Researcher: The target is a LysR substrate-binding domain-containing protein from Burkholderiales: MVDPVDEGFEAVLRIGALNPQLALVARPLQPYRLLACASPDYLARHGTPREPADLAGHECVGFSAWPSAFSRQWRFVRDGTEHAVAVGSRLNLSDWGAMYAAALDGYGIVFGYERAVATDLAAGRLVRVLEGYELPARPMHLLYAADRRMTPKLRAFVDWMLRALGPDAPAFSA

The starting minibinder is: MSSISEDFLEWARERGDKSPLRVKVIFEDGILEILLRDDGDIEIKGRGDNAKHLKPLFEEFLSDVKEYKKER

The two are predicted to dock like this:
Amino acid sequence: MVDPVDEGFEAVLRIGALNPQLALVARPLQPYRLLACASPDYLARHGTPREPADLAGHECVGFSAWPSAFSRQWRFVRDGTEHAVAVGSRLNLSDWGAMYAAALDGYGIVFGYERAVATDLAAGRLVRVLEGYELPARPMHLLYAADRRMTPKLRAFVDWMLRALGPDAPAFSA
Amino acid sequence: MSSISEDFLEWARERGDKSPLRVKVIFEDGILEILLRDDGDIEIKGRGDNAKHLKPLFEEFLSDVKEYKKER
Repeated sequence: MVDPVDEGFEAVLRIGALNPQLALVARPLQPYRLLACASPDYLARHGTPREPADLAGHECVGFSAWPSAFSRQWRFVRDGTEHAVAVGSRLNLSDWGAMYAAALDGYGIVFGYERAVATDLAAGRLVRVLEGYELPARPMHLLYAADRRMTPKLRAFVDWMLRALGPDAPAFSA
Repeated sequence: MSSISEDFLEWARERGDKSPLRVKVIFEDGILEILLRDDGDIEIKGRGDNAKHLKPLFEEFLSDVKEYKKER
């Protein structure tokens, strides 16, 4: 069992299922959500996908550092029904920044964390697609040690994260 | 008032603890170590780039810390 605090870390941001652990405080955060987005120019040239199956005919800009199974197949949910689709692209990049820039330049559809794409969505440089089909959200938690006094830097970080991303924080939207 | 602003002020006063805040991010197929410094610097170590899309979140936090230091 990996104990992040035993490795000298003061806090852990965990995205995914939480295994209960003694001696750690686990603070829930709003779920980690991916959005499918593309530039208006890309959509003007290639059409807007209306359902997940349409993604098979689109360039879904790949992040080559991901395991191929995750980067090649996505599972969308609508009304409790799963829609699995194989996605691909001729353009596979090893760097998130480069992948994101390619999507902004109109090379394809990117799947990005909602907070990471928010500015470009608000500015209209990216447009959400497949709104209404949800990529499975992952739980997100902030973990830290329960058995010792928090330093000012840890307290600042924890309090900020709960204000920005806690269950009582405003829902993030574009 | 009191919670976040007071904690930022305590950190910004550098009461002898200038070490970075060490945060681990555990995400699917990767583990990243992120070092957050109160001067706004972020160092990312680890395998792969699968959590780099989270960097703007940490930049936002540190930007707030830096602004509190300036208001001092």

Modeller: All structures and outcomes here are predicted rather than measured.

Researcher: What does the binder substitution p.Asn50Glu do?

Modeller: It scores above the start and becomes the current lead. In helix 2, Asn50 only grazes target Phe63. The longer, charged glutamate hydrogen-bonds to target Tyr32 and forms a salt bridge with target Arg138, which plausibly explains the gain.

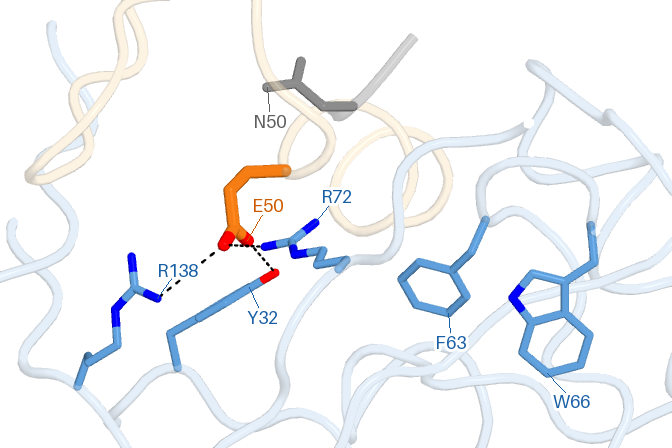
Binder p.Asn50Glu (old side chain gray, new orange) is shown with target Tyr32, Phe63 and Arg138 (blue). These views use one predicted model apiece and draw its polar contacts as dashes; some don't hold up in repeat predictions, and the text doesn't count them.

Researcher: And adding p.Phe8Ile, p.Pro20Thr, p.Val25Ile and p.Glu60Lys?

Modeller: This design scores above the current lead, so all four stay. Lys60 gives up a salt bridge to target Arg115 but still rests against target Trp160. Ile8 and Ile25 make lighter contact than their predecessors, and Thr20 keeps a backbone hydrogen bond to target Lys153. These contacts don't explain the gain.

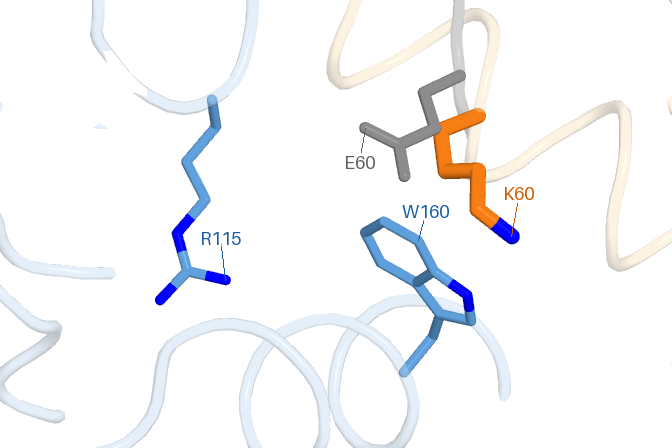
Binder p.Glu60Lys is shown with target Arg115 and Trp160.

Researcher: What about p.Leu21Phe with p.Glu28Trp?

Modeller: They score far below the current lead. In strand 1, Phe21 adds target Leu154 to leucine's contacts, while loop residue Trp28 reaches target Trp66 and Pro67. The extra bulk may shift the binder, since its Lys18 loses a hydrogen bond to target Lys153.

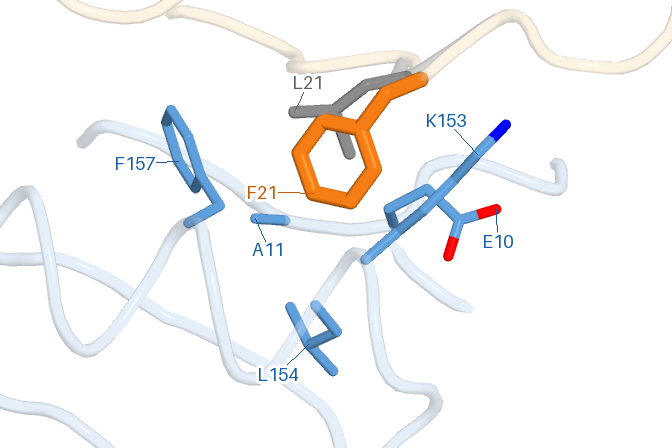
Binder p.Leu21Phe is shown with target Lys153, Leu154 and Phe157.

Researcher: How do p.Leu21Val and p.Leu36Lys fare?

Modeller: Far below the current lead, with no reliable placement of the binder. Leu21 lies against target Phe157 and Leu36 brushes it, so shrinking one and charging the other may spoil a hydrophobic patch.

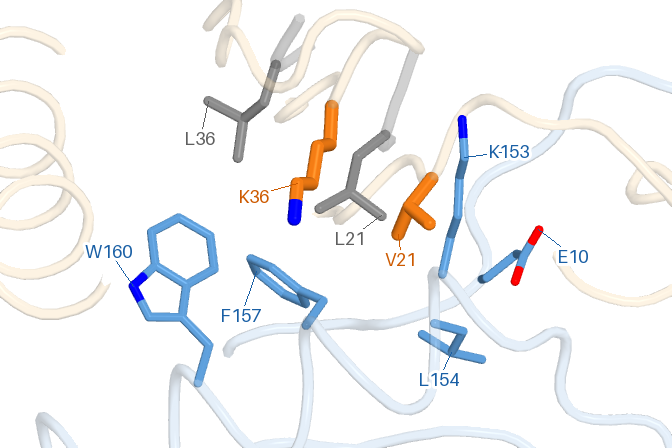
Binder p.Leu21Val and p.Leu36Lys are shown with target Lys153 and Phe157.

Researcher: And p.Lys18Glu with p.His53Pro?

Modeller: The pair scores above the current lead and is carried forward. Loop residue Glu18 adds a salt bridge to its backbone bond with target Lys153. In helix 2, Pro53 loses histidine's hydrogen bond to target Tyr32 but extends its packing from target Trp96 to Leu34, Gly112 and Tyr113. Either charge pairing or a snugger fit could be responsible.

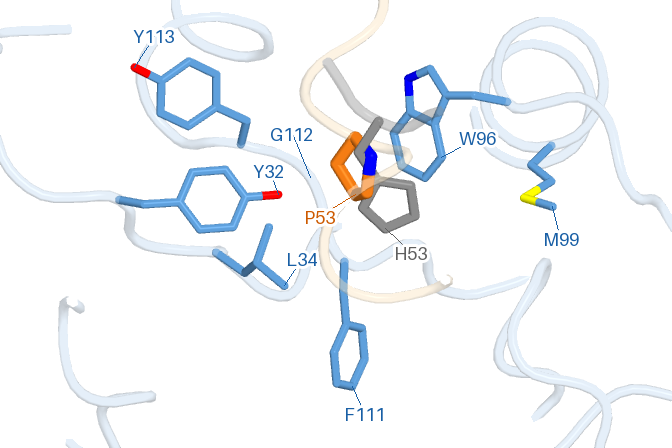
Binder p.His53Pro is shown with target Leu34, Trp96 and Tyr113.

Researcher: What happens with p.Glu28Asp and p.Arg37Leu?

Modeller: The design scores far below the current lead. Asp28 retains the salt bridge to target Arg138, and position 37 has no lasting target contact either way. The cost may be indirect, as binder Glu50 loses target Tyr32 and Trp74.

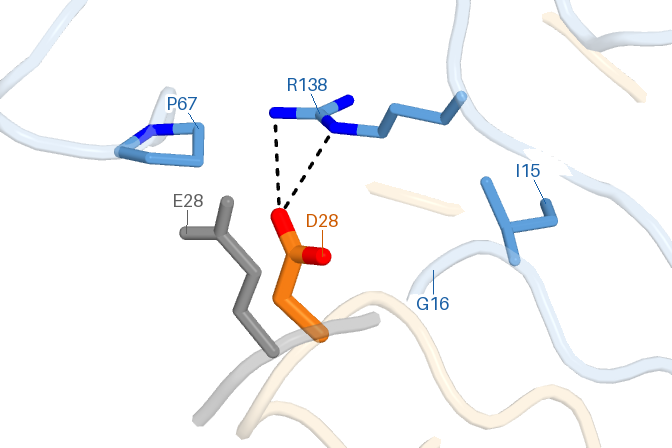
Binder p.Glu28Asp is shown with target Ile15 and Arg138.

Researcher: And p.Asp7Tyr with p.Trp11Phe, in helix 1?

Modeller: Together they score far below the current lead. Tyr7 still touches target Arg155 but cannot form aspartate's salt bridge, while Phe11 keeps contact with target Lys153. The lost charge is a plausible cause, though not isolated here.

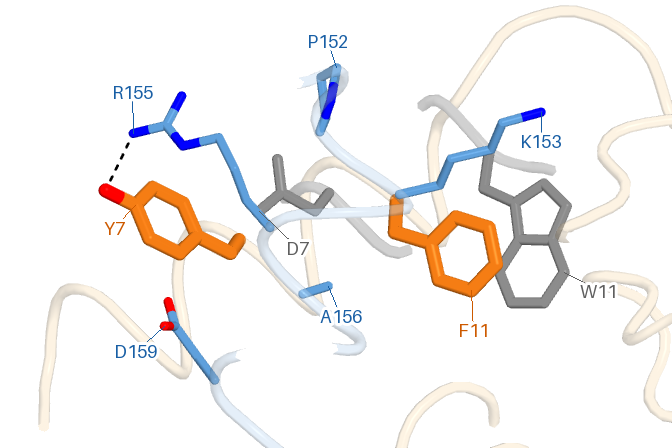
Binder p.Asp7Tyr and p.Trp11Phe are shown with target Lys153 and Arg155.

Researcher: What of p.Asp17Glu, p.Arg22His, p.Ile26Arg and p.Pro56Tyr?

Modeller: That set lands far below the current lead. Arg26 loses isoleucine's packing against target Val12 and brings positive charge beside target Arg14, suggesting repulsion. Tyr56 trades target Trp96 for Arg115, His22 loses target Gly8, and Glu17 stays marginal, so the cause may be shared.

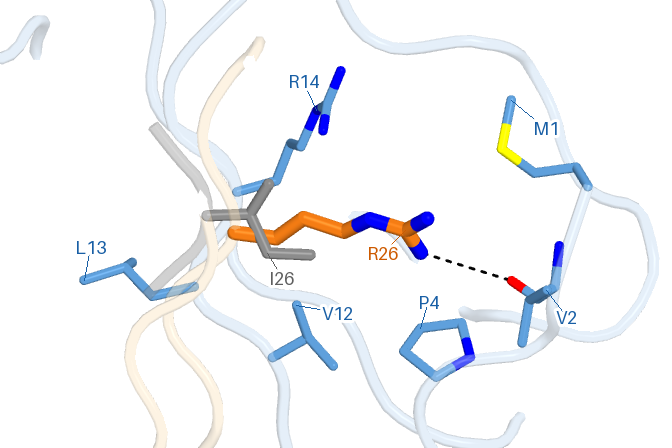
Binder p.Ile26Arg is shown with target Val12 and Arg14.

Researcher: And p.Ile4Trp with p.Leu21Asp?

Modeller: This scores far below the current lead. Trp4 exchanges target Ala156 for Asp159. Asp21 gains a salt bridge to target Lys153 but leaves target Phe157 and sits near the target's acidic Glu10, probably a poor trade for hydrophobic packing.

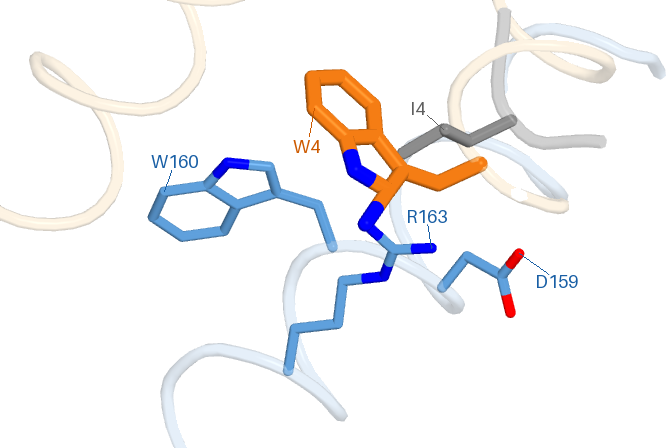
Binder p.Ile4Trp is shown with target Asp159, Trp160 and Arg163, the old binder overlaid on the new pose.

Researcher: How about p.Ile4Tyr and p.Glu33Trp?

Modeller: They fall far below the current lead. Tyr4 loses target Arg163, and Trp33, in strand 2, fails to keep glutamate's contact with target Phe9. The larger rings may simply fit less well.

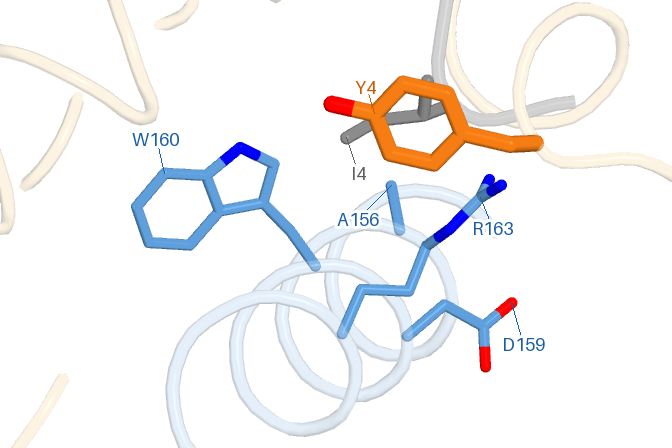
Binder p.Ile4Tyr is shown with target Ala156, Trp160 and Arg163.

Researcher: And p.Phe27Ala with p.Leu54Ile?

Modeller: This design scores above the current lead and replaces it. Ala27 sheds the ring's packing against target Ile15, Tyr32 and Arg138, while Ile54 keeps target Tyr32 and Tyr113. Binder Ile26 gains a backbone hydrogen bond to target Arg14, and binder Phe58 reaches target Leu13. Less bulk may let strand 1 settle, though neither substitution is isolated.

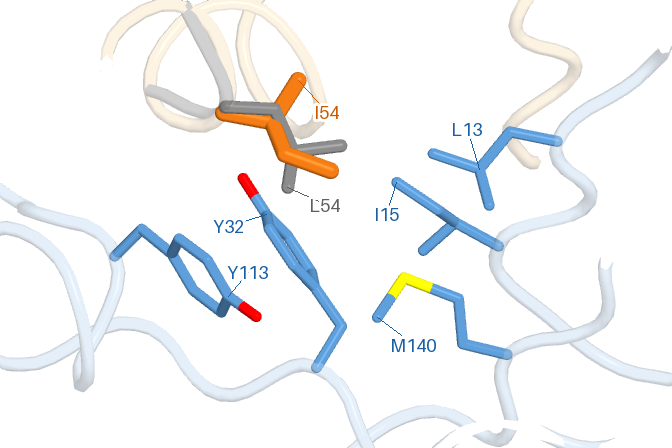
Binder p.Leu54Ile is shown with target Tyr32 and Tyr113.

Researcher: What does p.Arg22His do alone?

Modeller: It scores about level with the current lead and is not kept. Histidine loses target Gly8 but preserves packing against target Phe9 and backbone pairing with target Glu10, which seem to matter more.

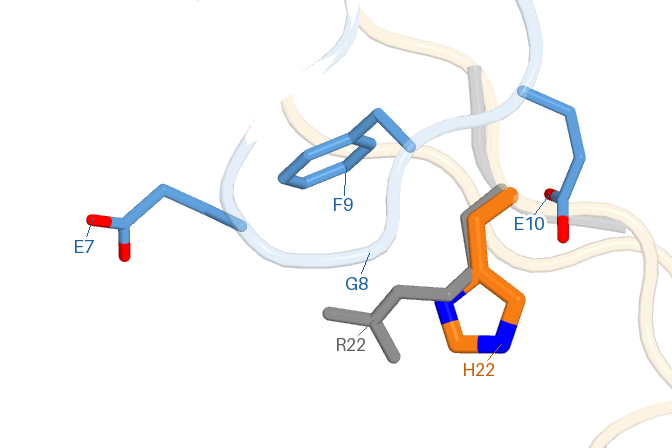
Binder p.Arg22His is shown with target Gly8, Phe9 and Glu10.

Researcher: And p.Glu18Tyr with p.Ala27Arg?

Modeller: The result is far below the current lead. Tyr18 forfeits the salt bridge to target Lys153, and Arg27 puts positive charge near target Arg138. Both plausibly worsen the charge match.

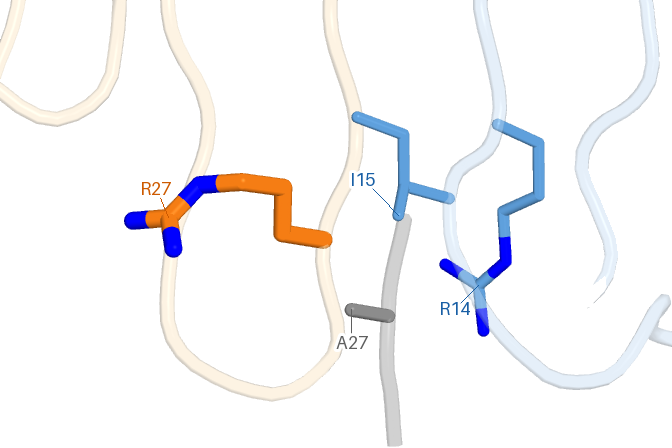
Binder p.Ala27Arg is shown with target Arg14 and Ile15.

Researcher: What about p.Leu57Arg, in helix 2?

Modeller: It scores below the current lead. Leucine nestles against target Trp160, Met161 and Leu165. Arginine loses the methionine and approaches target Arg115, so this site appears to prefer an uncharged, hydrophobic side chain.

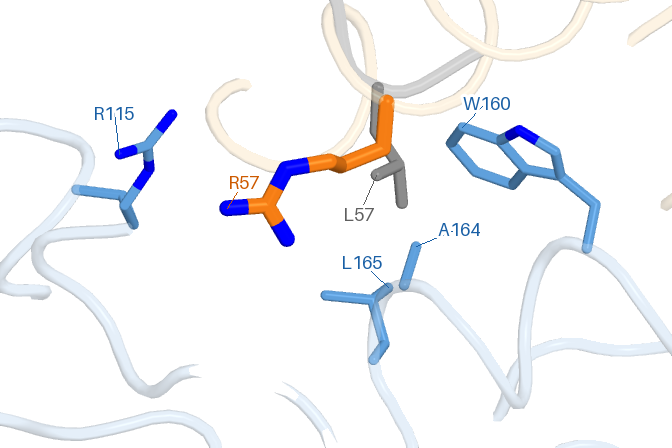
Binder p.Leu57Arg is shown with target Arg115, Trp160 and Leu165, the old binder overlaid on the new pose.

Researcher: And p.Asp7Thr?

Modeller: That comes in below the current lead. Threonine removes a like charge near target Asp159, but loses contact with target Pro152 and the salt bridge to target Arg155. Tyrosine also loses both, suggesting that they outweigh the repulsion.

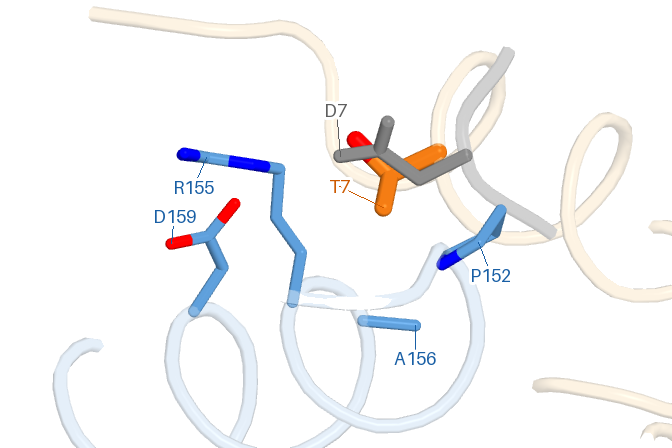
Binder p.Asp7Thr is shown with target Pro152, Arg155 and Asp159, the old binder overlaid on the new pose.

Researcher: How do p.Leu36Phe and p.Asp64Trp fare?

Modeller: They score far below the current lead. Phe36 meets target Phe157 more fully, while Trp64 replaces a hydrogen bond to target Trp160 with packing. The lost bond or the added bulk may be responsible.

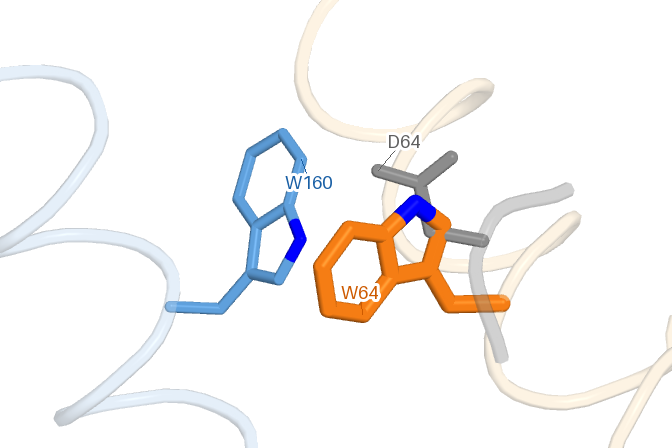
Binder p.Asp64Trp is shown with target Trp160, the old binder overlaid on the new pose.

Researcher: And p.Ile26Glu?

Modeller: It roughly ties with the current lead, so isoleucine stays. Glutamate keeps backbone pairing with target Leu13 and Ile15 and adds a salt bridge to target Arg14. Binder Ile25 loses its packing, perhaps cancelling the benefit.

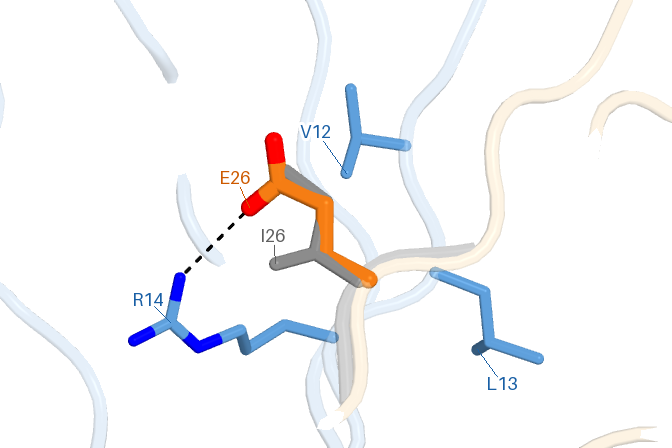
Binder p.Ile26Glu is shown with target Val12, Leu13 and Arg14.

Researcher: What about p.Ile54Leu with p.Phe58Ile?

Modeller: This helix 2 pair scores below the current lead. Leu54 trades target Tyr32 for Leu13 and Ile15, while the smaller Ile58 keeps target Phe157 but loses Leu13. Together they may fill this hydrophobic surface less well.

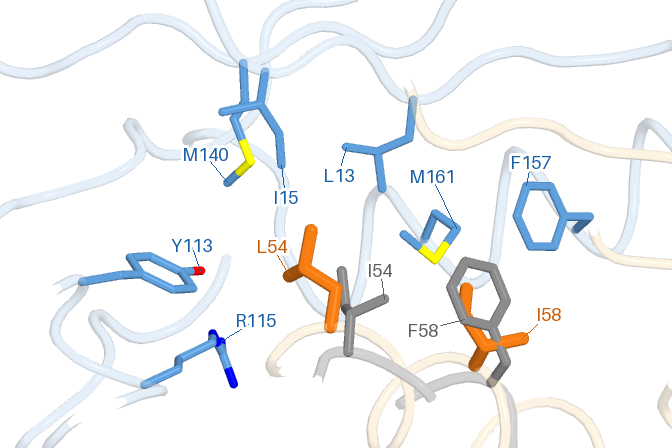
Binder p.Ile54Leu and p.Phe58Ile are shown with target Leu13, Ile15 and Phe157, the old binder overlaid on the new pose.

Researcher: Which design is best overall?

Modeller: The one carrying p.Phe8Ile, p.Lys18Glu, p.Pro20Thr, p.Val25Ile, p.Phe27Ala, p.Asn50Glu, p.His53Pro, p.Leu54Ile and p.Glu60Lys. It scores far above the start, with a confidently predicted interface. Its sequence is: MSSISEDILEWARERGDESTLRVKIIAEDGILEILLRDDGDIEIKGRGDEAKPIKPLFEKFLSDVKEYKKER

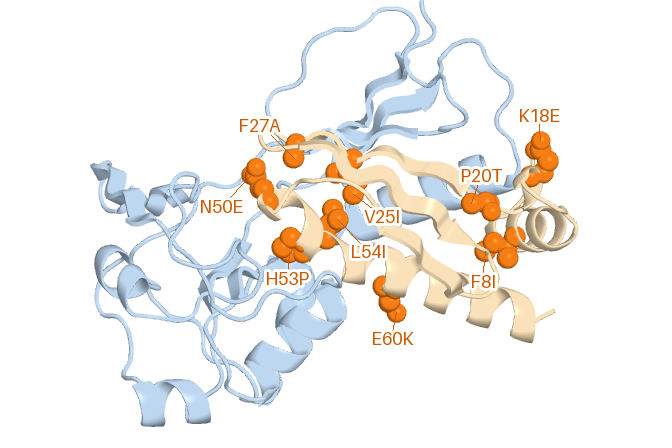
The final complex shows the target in pale blue and the binder in pale orange, with substituted side chains as orange spheres.

Researcher: What does this target want from a binder?

Modeller: The predictions favor a strand, binder positions 22 to 26, whose backbone pairs with the target from Glu10 to Ile15. Beside it, they favor hydrophobic binder residues: Leu21, Leu57, Phe58 and Phe61 over target Phe157 and Trp160, and Pro53 and Ile54 by target Trp96 and Tyr113. Acidic side chains suit binder positions 7, 18 and 50, facing target Arg155, Lys153 and Arg138 respectively, and position 27 can be small.

They disfavor removing binder Asp7 or placing arginine at 57. With less certainty, because the substitutions come in groups, they also disfavor arginine at binder positions 26 or 27, replacing Leu21, and large aromatic rings at 4, 28, 33 or 64.